Designing an antibody Fv against a bacterial single-stranded DNA-binding protein

This site on a bacterial single-stranded DNA-binding protein poses a problem of mixed chemistry. Aliphatic and aromatic side chains lie among acidic and basic ones, across both strands and loops, so a binder has to cover greasy surface while accommodating charges of either sign.

Target sequence: MNSVSLTGYLVANIESTEKGFVNFLLIAPRSASPGGTPRTDAIPCSCSGSEAAFAKAYLKKGSNIKVTGSIRVYGKEWCVNVNKISIGT

Starting Fv: VH: QVQLVQSGAEVKKPGSSVKVSCKASGGTSDDYAIGWVRQAPGQGLEWVGSVVPIYDLINYARKFQGRVTITADKSSNIAYMELTSLRFEDTAVYYCARNTEDTPSPSEFLRWLIFEVWGQGTTVTVSS VL: QSALTQPPSASGSPGQSVTISCTGTYNDNIDLNYVSWYQQHAGKVPKLMIFEVDKRPSGVPDRFSGSKSGNTASLTVSGLQAEDEADYYCSSTPFMRLSLVFGGGTKLTVL

All structures and outcomes here are inferred from computed models of the complex, not measured. Binder residues are marked HC (heavy chain) or LC (light chain), and unmarked residues belong to the target. Numbering runs sequentially along each chain rather than following an antibody scheme. Each design is built on, and compared with, the best so far, called the template.

1. If HC Ile54Glu, LC Asn29Val and LC Pro94Asp go into the binder, is the complex more or less stable? It is predicted to be less stable, and the template stays. The variant has no reliable placement, so any explanation rests on the old contacts. LC Asn29 hydrogen-bonds to the Tyr74 backbone, which a valine side chain cannot do. LC Pro94 lies against Glu77, where an aspartate may be repelled. HC Ile54 has no steady contact to lose.

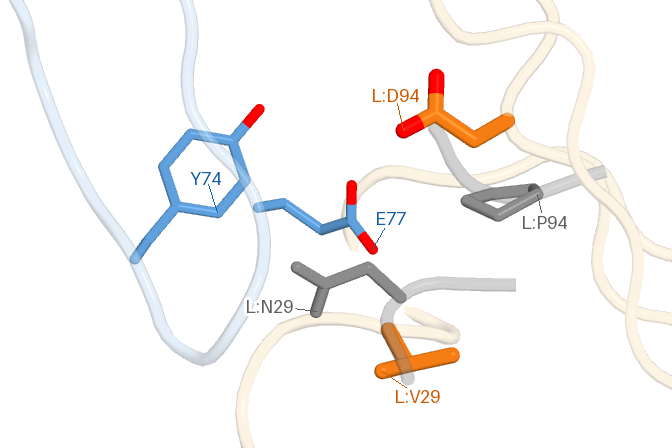
LC Asn29Val and LC Pro94Asp near Tyr74 and Glu77, with old side chains gray, new ones orange and target residues blue. Here and below, any dashes link polar atoms that lie close in one sampled model; a bond that most other predictions lack is treated as absent in the text.

2. What do HC Pro106Ser, LC Asp28His and LC Asn29Val do to affinity? They lower predicted affinity, and none is kept. Again the binding mode is uncertain. Valine removes the same amide in CDR-L1, histidine takes away a negative charge near Lys76, and serine may loosen CDR-H3 where the proline grazes Glu15. LC Asn29Val is common to both setbacks, but neither isolates it.

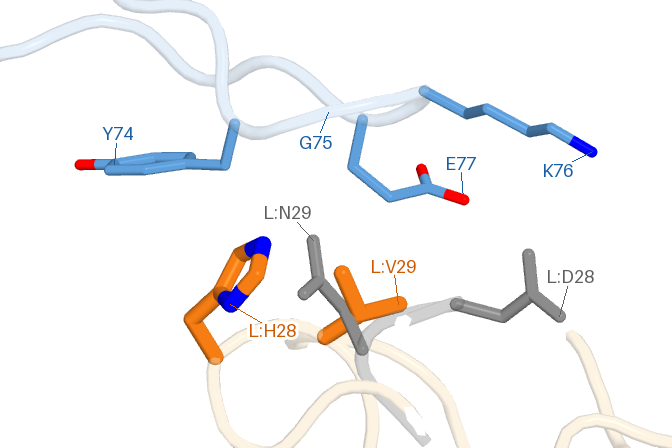
LC Asn29Val and LC Asp28His beside Tyr74, Lys76 and Glu77.

3. Which way do HC Tyr55Phe, HC Glu108Lys and LC Ser99Tyr shift affinity? Upward, by prediction, and this design becomes the template. HC Phe55 keeps the tyrosine's contacts with Tyr9 and Val11 and its backbone hydrogen bond to Thr40. HC Lys108 only brushes Ala12, where the glutamate rested, but its charge may better suit nearby Glu15. LC Tyr99 just reaches Glu77. In CDR-H3, HC Pro106 gains a backbone hydrogen bond to Lys61, and HC Ser107 pairs backbones with Asn13. These gains may outweigh the light-chain packing lost at Tyr74 and Pro44.

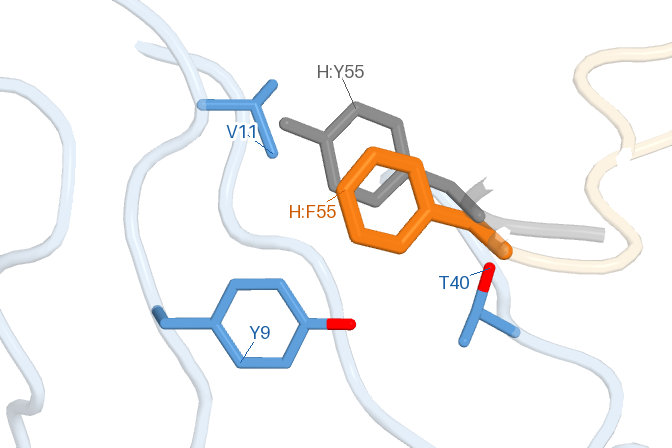
HC Tyr55Phe with Tyr9, Val11 and Thr40.

4. Does a design with HC Pro106Gly, HC Phe109Met and LC Arg97Pro retain less affinity than the template? Yes, it is predicted to retain far less, and is dropped. No dependable complex emerges. LC Arg97 in CDR-L3 lies against Pro44, forms a salt bridge with Glu77 and hydrogen-bonds to the Trp78 backbone, and proline offers neither charge nor donor. Glycine may also slacken CDR-H3, while methionine replaces the ring on Leu25.

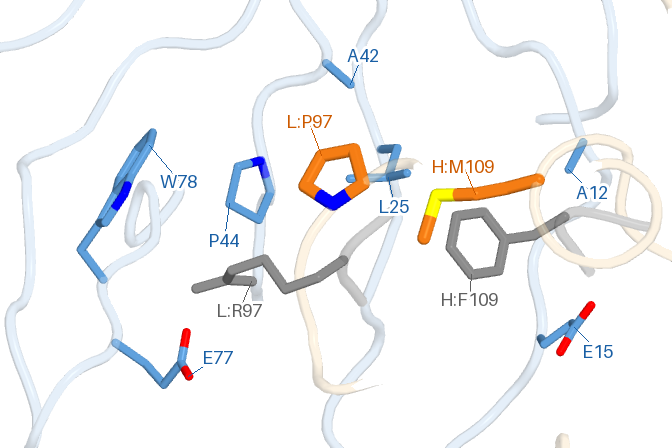
LC Arg97Pro and HC Phe109Met laid onto the template's pose, with Leu25, Pro44, Glu77 and Trp78.

5. With HC Ile58Val and LC Phe95Tyr, is the complex more or less stable? It is about equally stable in the model, so the template stays. LC Tyr95 gives up the phenylalanine's contact with Thr17 but adds a hydrogen bond to Asn23. HC Val58 skims Arg39, and LC Asn29 regains Tyr74. The extra hydrogen bond brings this pair no net advantage.

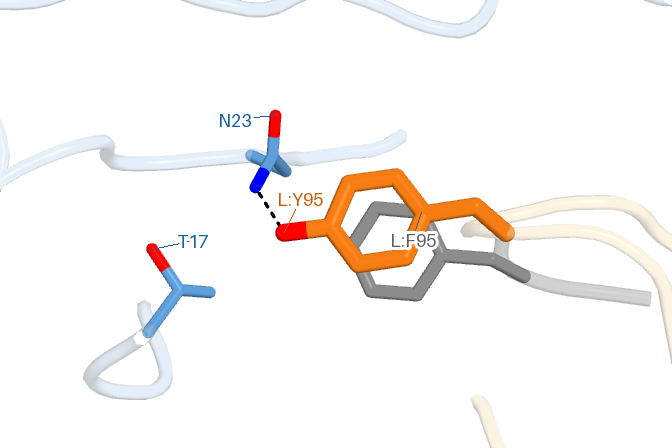
LC Phe95Tyr next to Thr17 and Asn23.

6. What do HC Arg111Glu and LC Tyr34Glu do to affinity? They lower it sharply in the prediction, and both are discarded. HC Arg111 sits close to Lys61, so reversing its charge looks attractive. However, it also donates a hydrogen bond to the Val11 backbone, a role glutamate cannot fill. LC Glu34 meanwhile brings an acid toward Glu15. Either could explain why the variant finds no clear position.

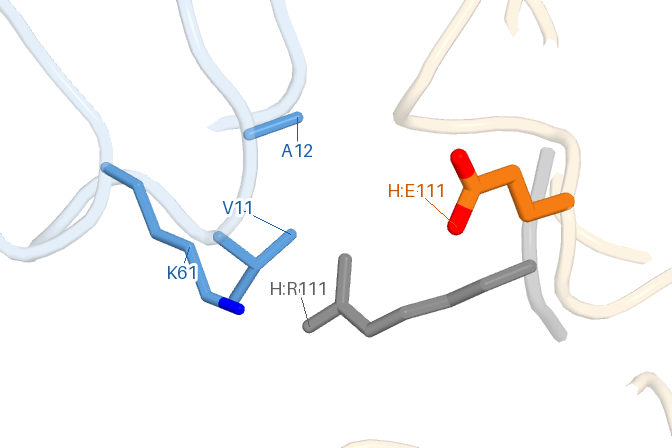
HC Arg111Glu among Val11, Ala12 and Lys61.

7. In which direction do HC Ser107Ile, HC Arg111Ser and LC Arg97His move affinity? Predicted affinity falls steeply, and the template stands. The new contacts cannot be read reliably. Serine probably falls short of the Val11 backbone, and histidine, shorter than arginine and mostly neutral, is a poor salt-bridge partner for Glu77. Branched isoleucine may also disturb the backbone pairing with Asn13.

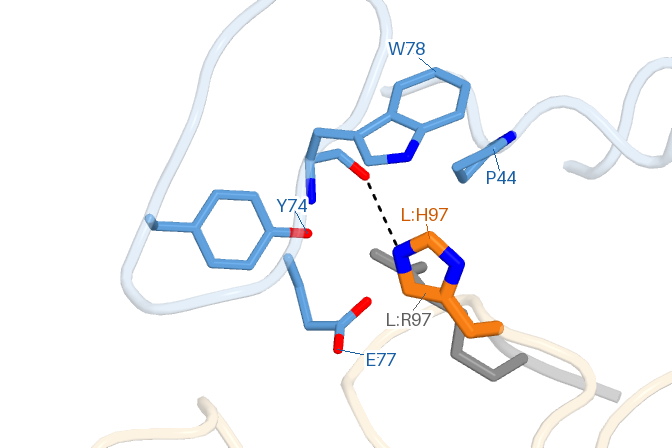
LC Arg97His with Pro44, Tyr74, Glu77 and Trp78.

8. Does a design carrying HC Asp31Phe, LC Pro94Val and LC Phe95Leu hold less affinity than the template? Yes, much less is expected, and it is set aside. Its placement is unresolved. Phenylalanine cannot replace the salt bridge from HC Asp31 in CDR-H1 to Lys61. CDR-L3 also loses the ring against Thr17 and Asn23, along with a proline that may shape the loop.

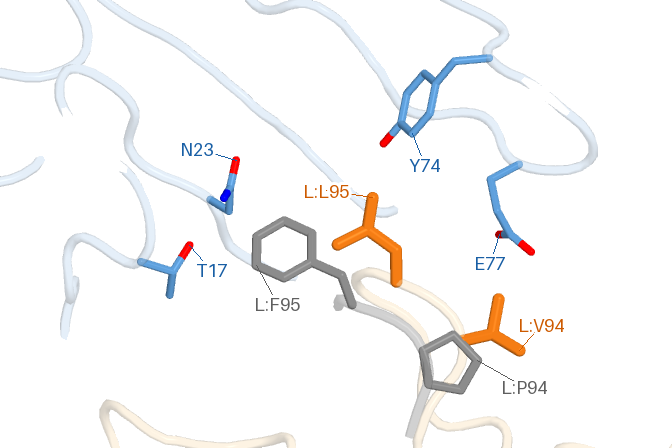
LC Phe95Leu and LC Pro94Val near Thr17, Asn23, Tyr74 and Glu77.

9. If HC Asp31Glu, HC Leu57Val and LC Arg97Tyr go in, is the complex more or less stable? It is modelled as far less stable, with no settled binding mode, and nothing is kept. Glutamate preserves the charge facing Lys61 but alters its reach, and valine shortens the side chain against Asp41 and Ala42. Tyrosine removes the positive charge paired with Glu77. Every replacement of LC Arg97 so far accompanies a large predicted loss, which suggests it matters, though it never changes alone.

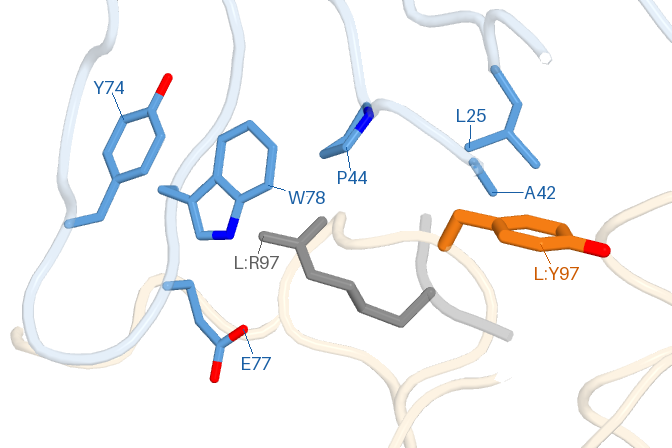
LC Arg97Tyr amid Leu25, Ala42, Pro44, Glu77 and Trp78.

10. What do HC Ser107Ala and LC Met96Trp do to affinity? They greatly reduce predicted affinity, so the template stays. The variant cannot be placed with confidence. Flexible LC Met96 fits against Asn23 and Phe24, where a rigid indole may be too bulky. Alanine could in principle keep the backbone bond to Asn13, although the lost hydroxyl may matter too.

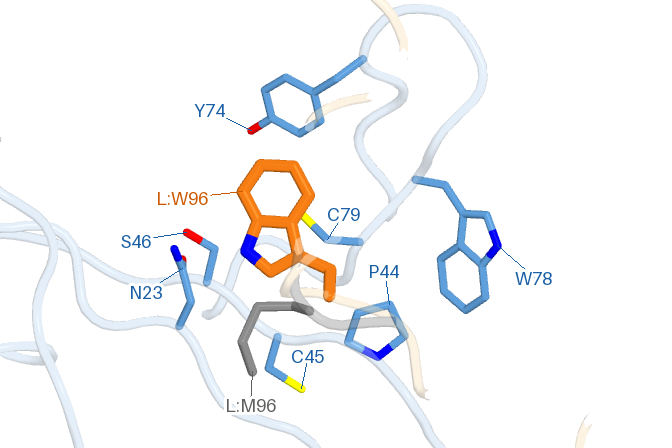
LC Met96Trp near Asn23, Pro44, Tyr74 and Trp78.

11. Which way do HC Phe55Tyr and HC Asp56Ile shift affinity? It is predicted to rise, making this the new template. The restored HC Tyr55 has the same contacts as phenylalanine. HC Asp56 lay against Arg39, and isoleucine keeps that contact, adds Thr37 and makes a backbone-to-backbone hydrogen bond with Thr40. A closer fit of CDR-H2 along this stretch plausibly explains the gain, despite the loss of an acid beside an arginine.

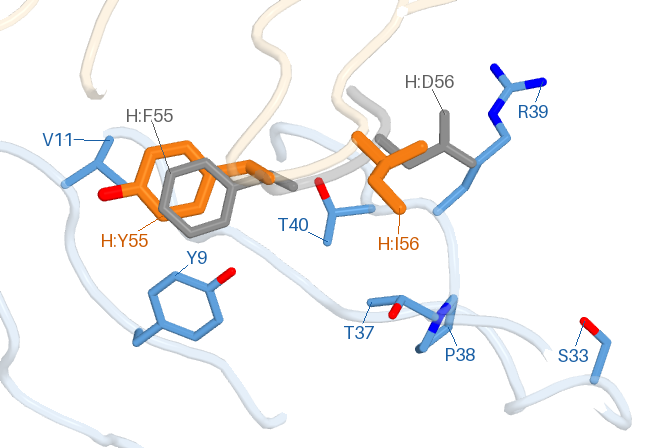
HC Phe55Tyr and HC Asp56Ile with Tyr9, Val11, Thr37, Arg39 and Thr40.

12. Does a design with HC Tyr55Leu and HC Lys108Arg retain less affinity than the template? Yes, the model gives it less, and it is not kept. Leucine holds on to Tyr9 and Thr40 but loses Val11, which both aromatic residues reach. HC Arg108 gains a salt bridge with Glu15 and lies against Ala12 and Asn13, yet its neighbors HC Pro106 and HC Ser107 lose their backbone bonds to Lys61 and Asn13. The salt bridge apparently does not repay these losses.

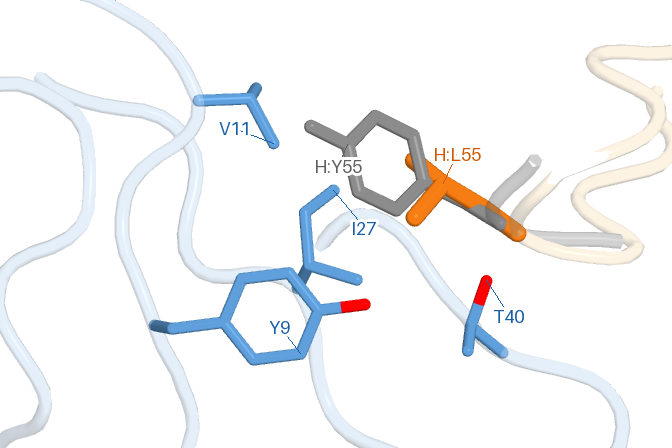
HC Tyr55Leu beside Tyr9, Val11, Ile27 and Thr40.

13. With HC Phe109Leu, LC Asn29Gln and LC Phe95Tyr, is the complex more or less stable? It is predicted to be more stable, and becomes the template. HC Leu109 keeps Leu25 and adds Ala12, suggesting a good aliphatic fit. The longer LC Gln29 settles against Tyr74, which asparagine only grazed. LC Tyr95 again hydrogen-bonds to Asn23. Since that change gave no net gain in design 5, the other two may contribute more.

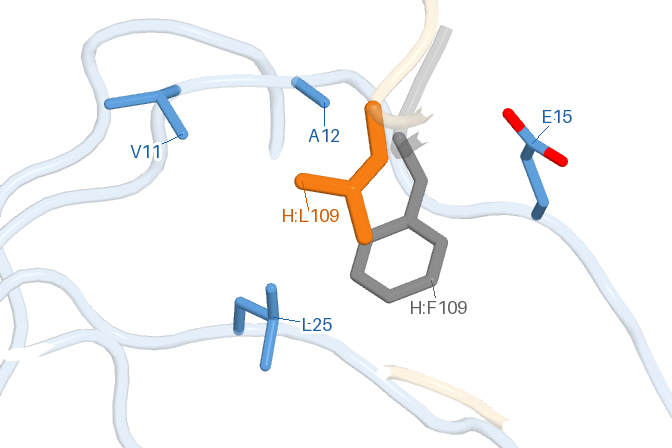
HC Phe109Leu among Val11, Ala12, Glu15 and Leu25.

14. What do HC Ile58Thr, HC Pro106Glu and LC Met96Ala do to affinity? They lower the computed affinity, and the template stays. HC Glu106 preserves the backbone bond to Lys61, and LC Ala96 still meets Asn23 and Phe24. The clearest difference is in CDR-H2, where threonine loses the packing and backbone hydrogen bond that HC Ile58 now makes with Arg39. HC Ile56 also leaves Thr37 and Arg39 for Pro38 and trades its backbone pairing with Thr40 for a different hydrogen bond, while HC Leu57 gains Ile27. This rearrangement may account for the decline.

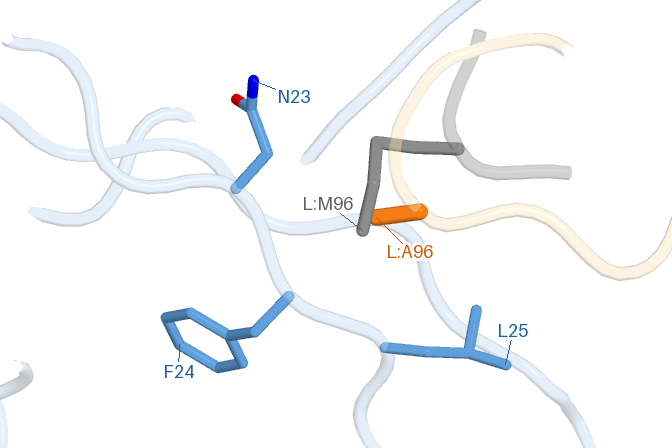
LC Met96Ala with Asn23, Phe24 and Leu25.

15. In which direction do HC Leu57Phe, LC Asp28Ser and LC Pro94Val move affinity? Far downward, by prediction, and the design is dropped. No trustworthy pose results. Serine removes the salt bridge that LC Asp28 now makes with Lys76, phenylalanine may crowd Asp41, and valine may reshape CDR-L3 near Glu77.

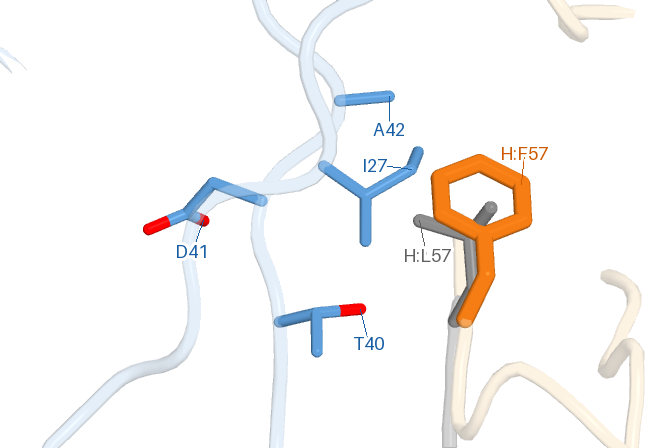
HC Leu57Phe near Ile27, Thr40, Asp41 and Ala42.

Design 13 is the best overall, with a confidently modelled interface and predicted binding far better than the start. It carries HC Asp56Ile, HC Glu108Lys, HC Phe109Leu, LC Asn29Gln, LC Phe95Tyr and LC Ser99Tyr.

Final Fv: VH: QVQLVQSGAEVKKPGSSVKVSCKASGGTSDDYAIGWVRQAPGQGLEWVGSVVPIYILINYARKFQGRVTITADKSSNIAYMELTSLRFEDTAVYYCARNTEDTPSPSKLLRWLIFEVWGQGTTVTVSS VL: QSALTQPPSASGSPGQSVTISCTGTYNDQIDLNYVSWYQQHAGKVPKLMIFEVDKRPSGVPDRFSGSKSGNTASLTVSGLQAEDEADYYCSSTPYMRLYLVFGGGTKLTVL

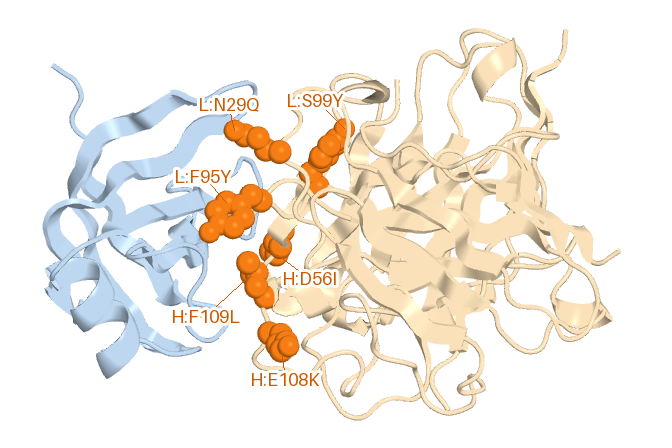
The final complex, with the target pale blue, the binder pale orange and side chains that differ from the start as orange spheres.

The predictions favor nonpolar cover supported by backbone hydrogen bonds. That means an aromatic HC 55 over Tyr9 and Val11, HC Trp112 on Val11, and isoleucines at HC 56 and 58 along Thr37 to Thr40, with HC Leu57 between them. Leucines at HC 109 and LC 98 cover Leu25, while LC Gln29 meets Tyr74 and LC Tyr95 meets Asn23. The favored polar anchors are LC Arg97 to Glu77 and Trp78, HC Arg111 to the Val11 backbone, HC Asp31 to Lys61 and LC Asp28 to Lys76, together with the backbone bonds of HC Pro106 and HC Ser107.

Because the changes come in groups, the cautions are inferences. The models argue against replacing the anchoring arginines or aspartates, putting valine at LC 29, removing LC Pro94, adding bulk at HC 57 or LC 96, and gaining a salt bridge at the cost of backbone hydrogen bonds.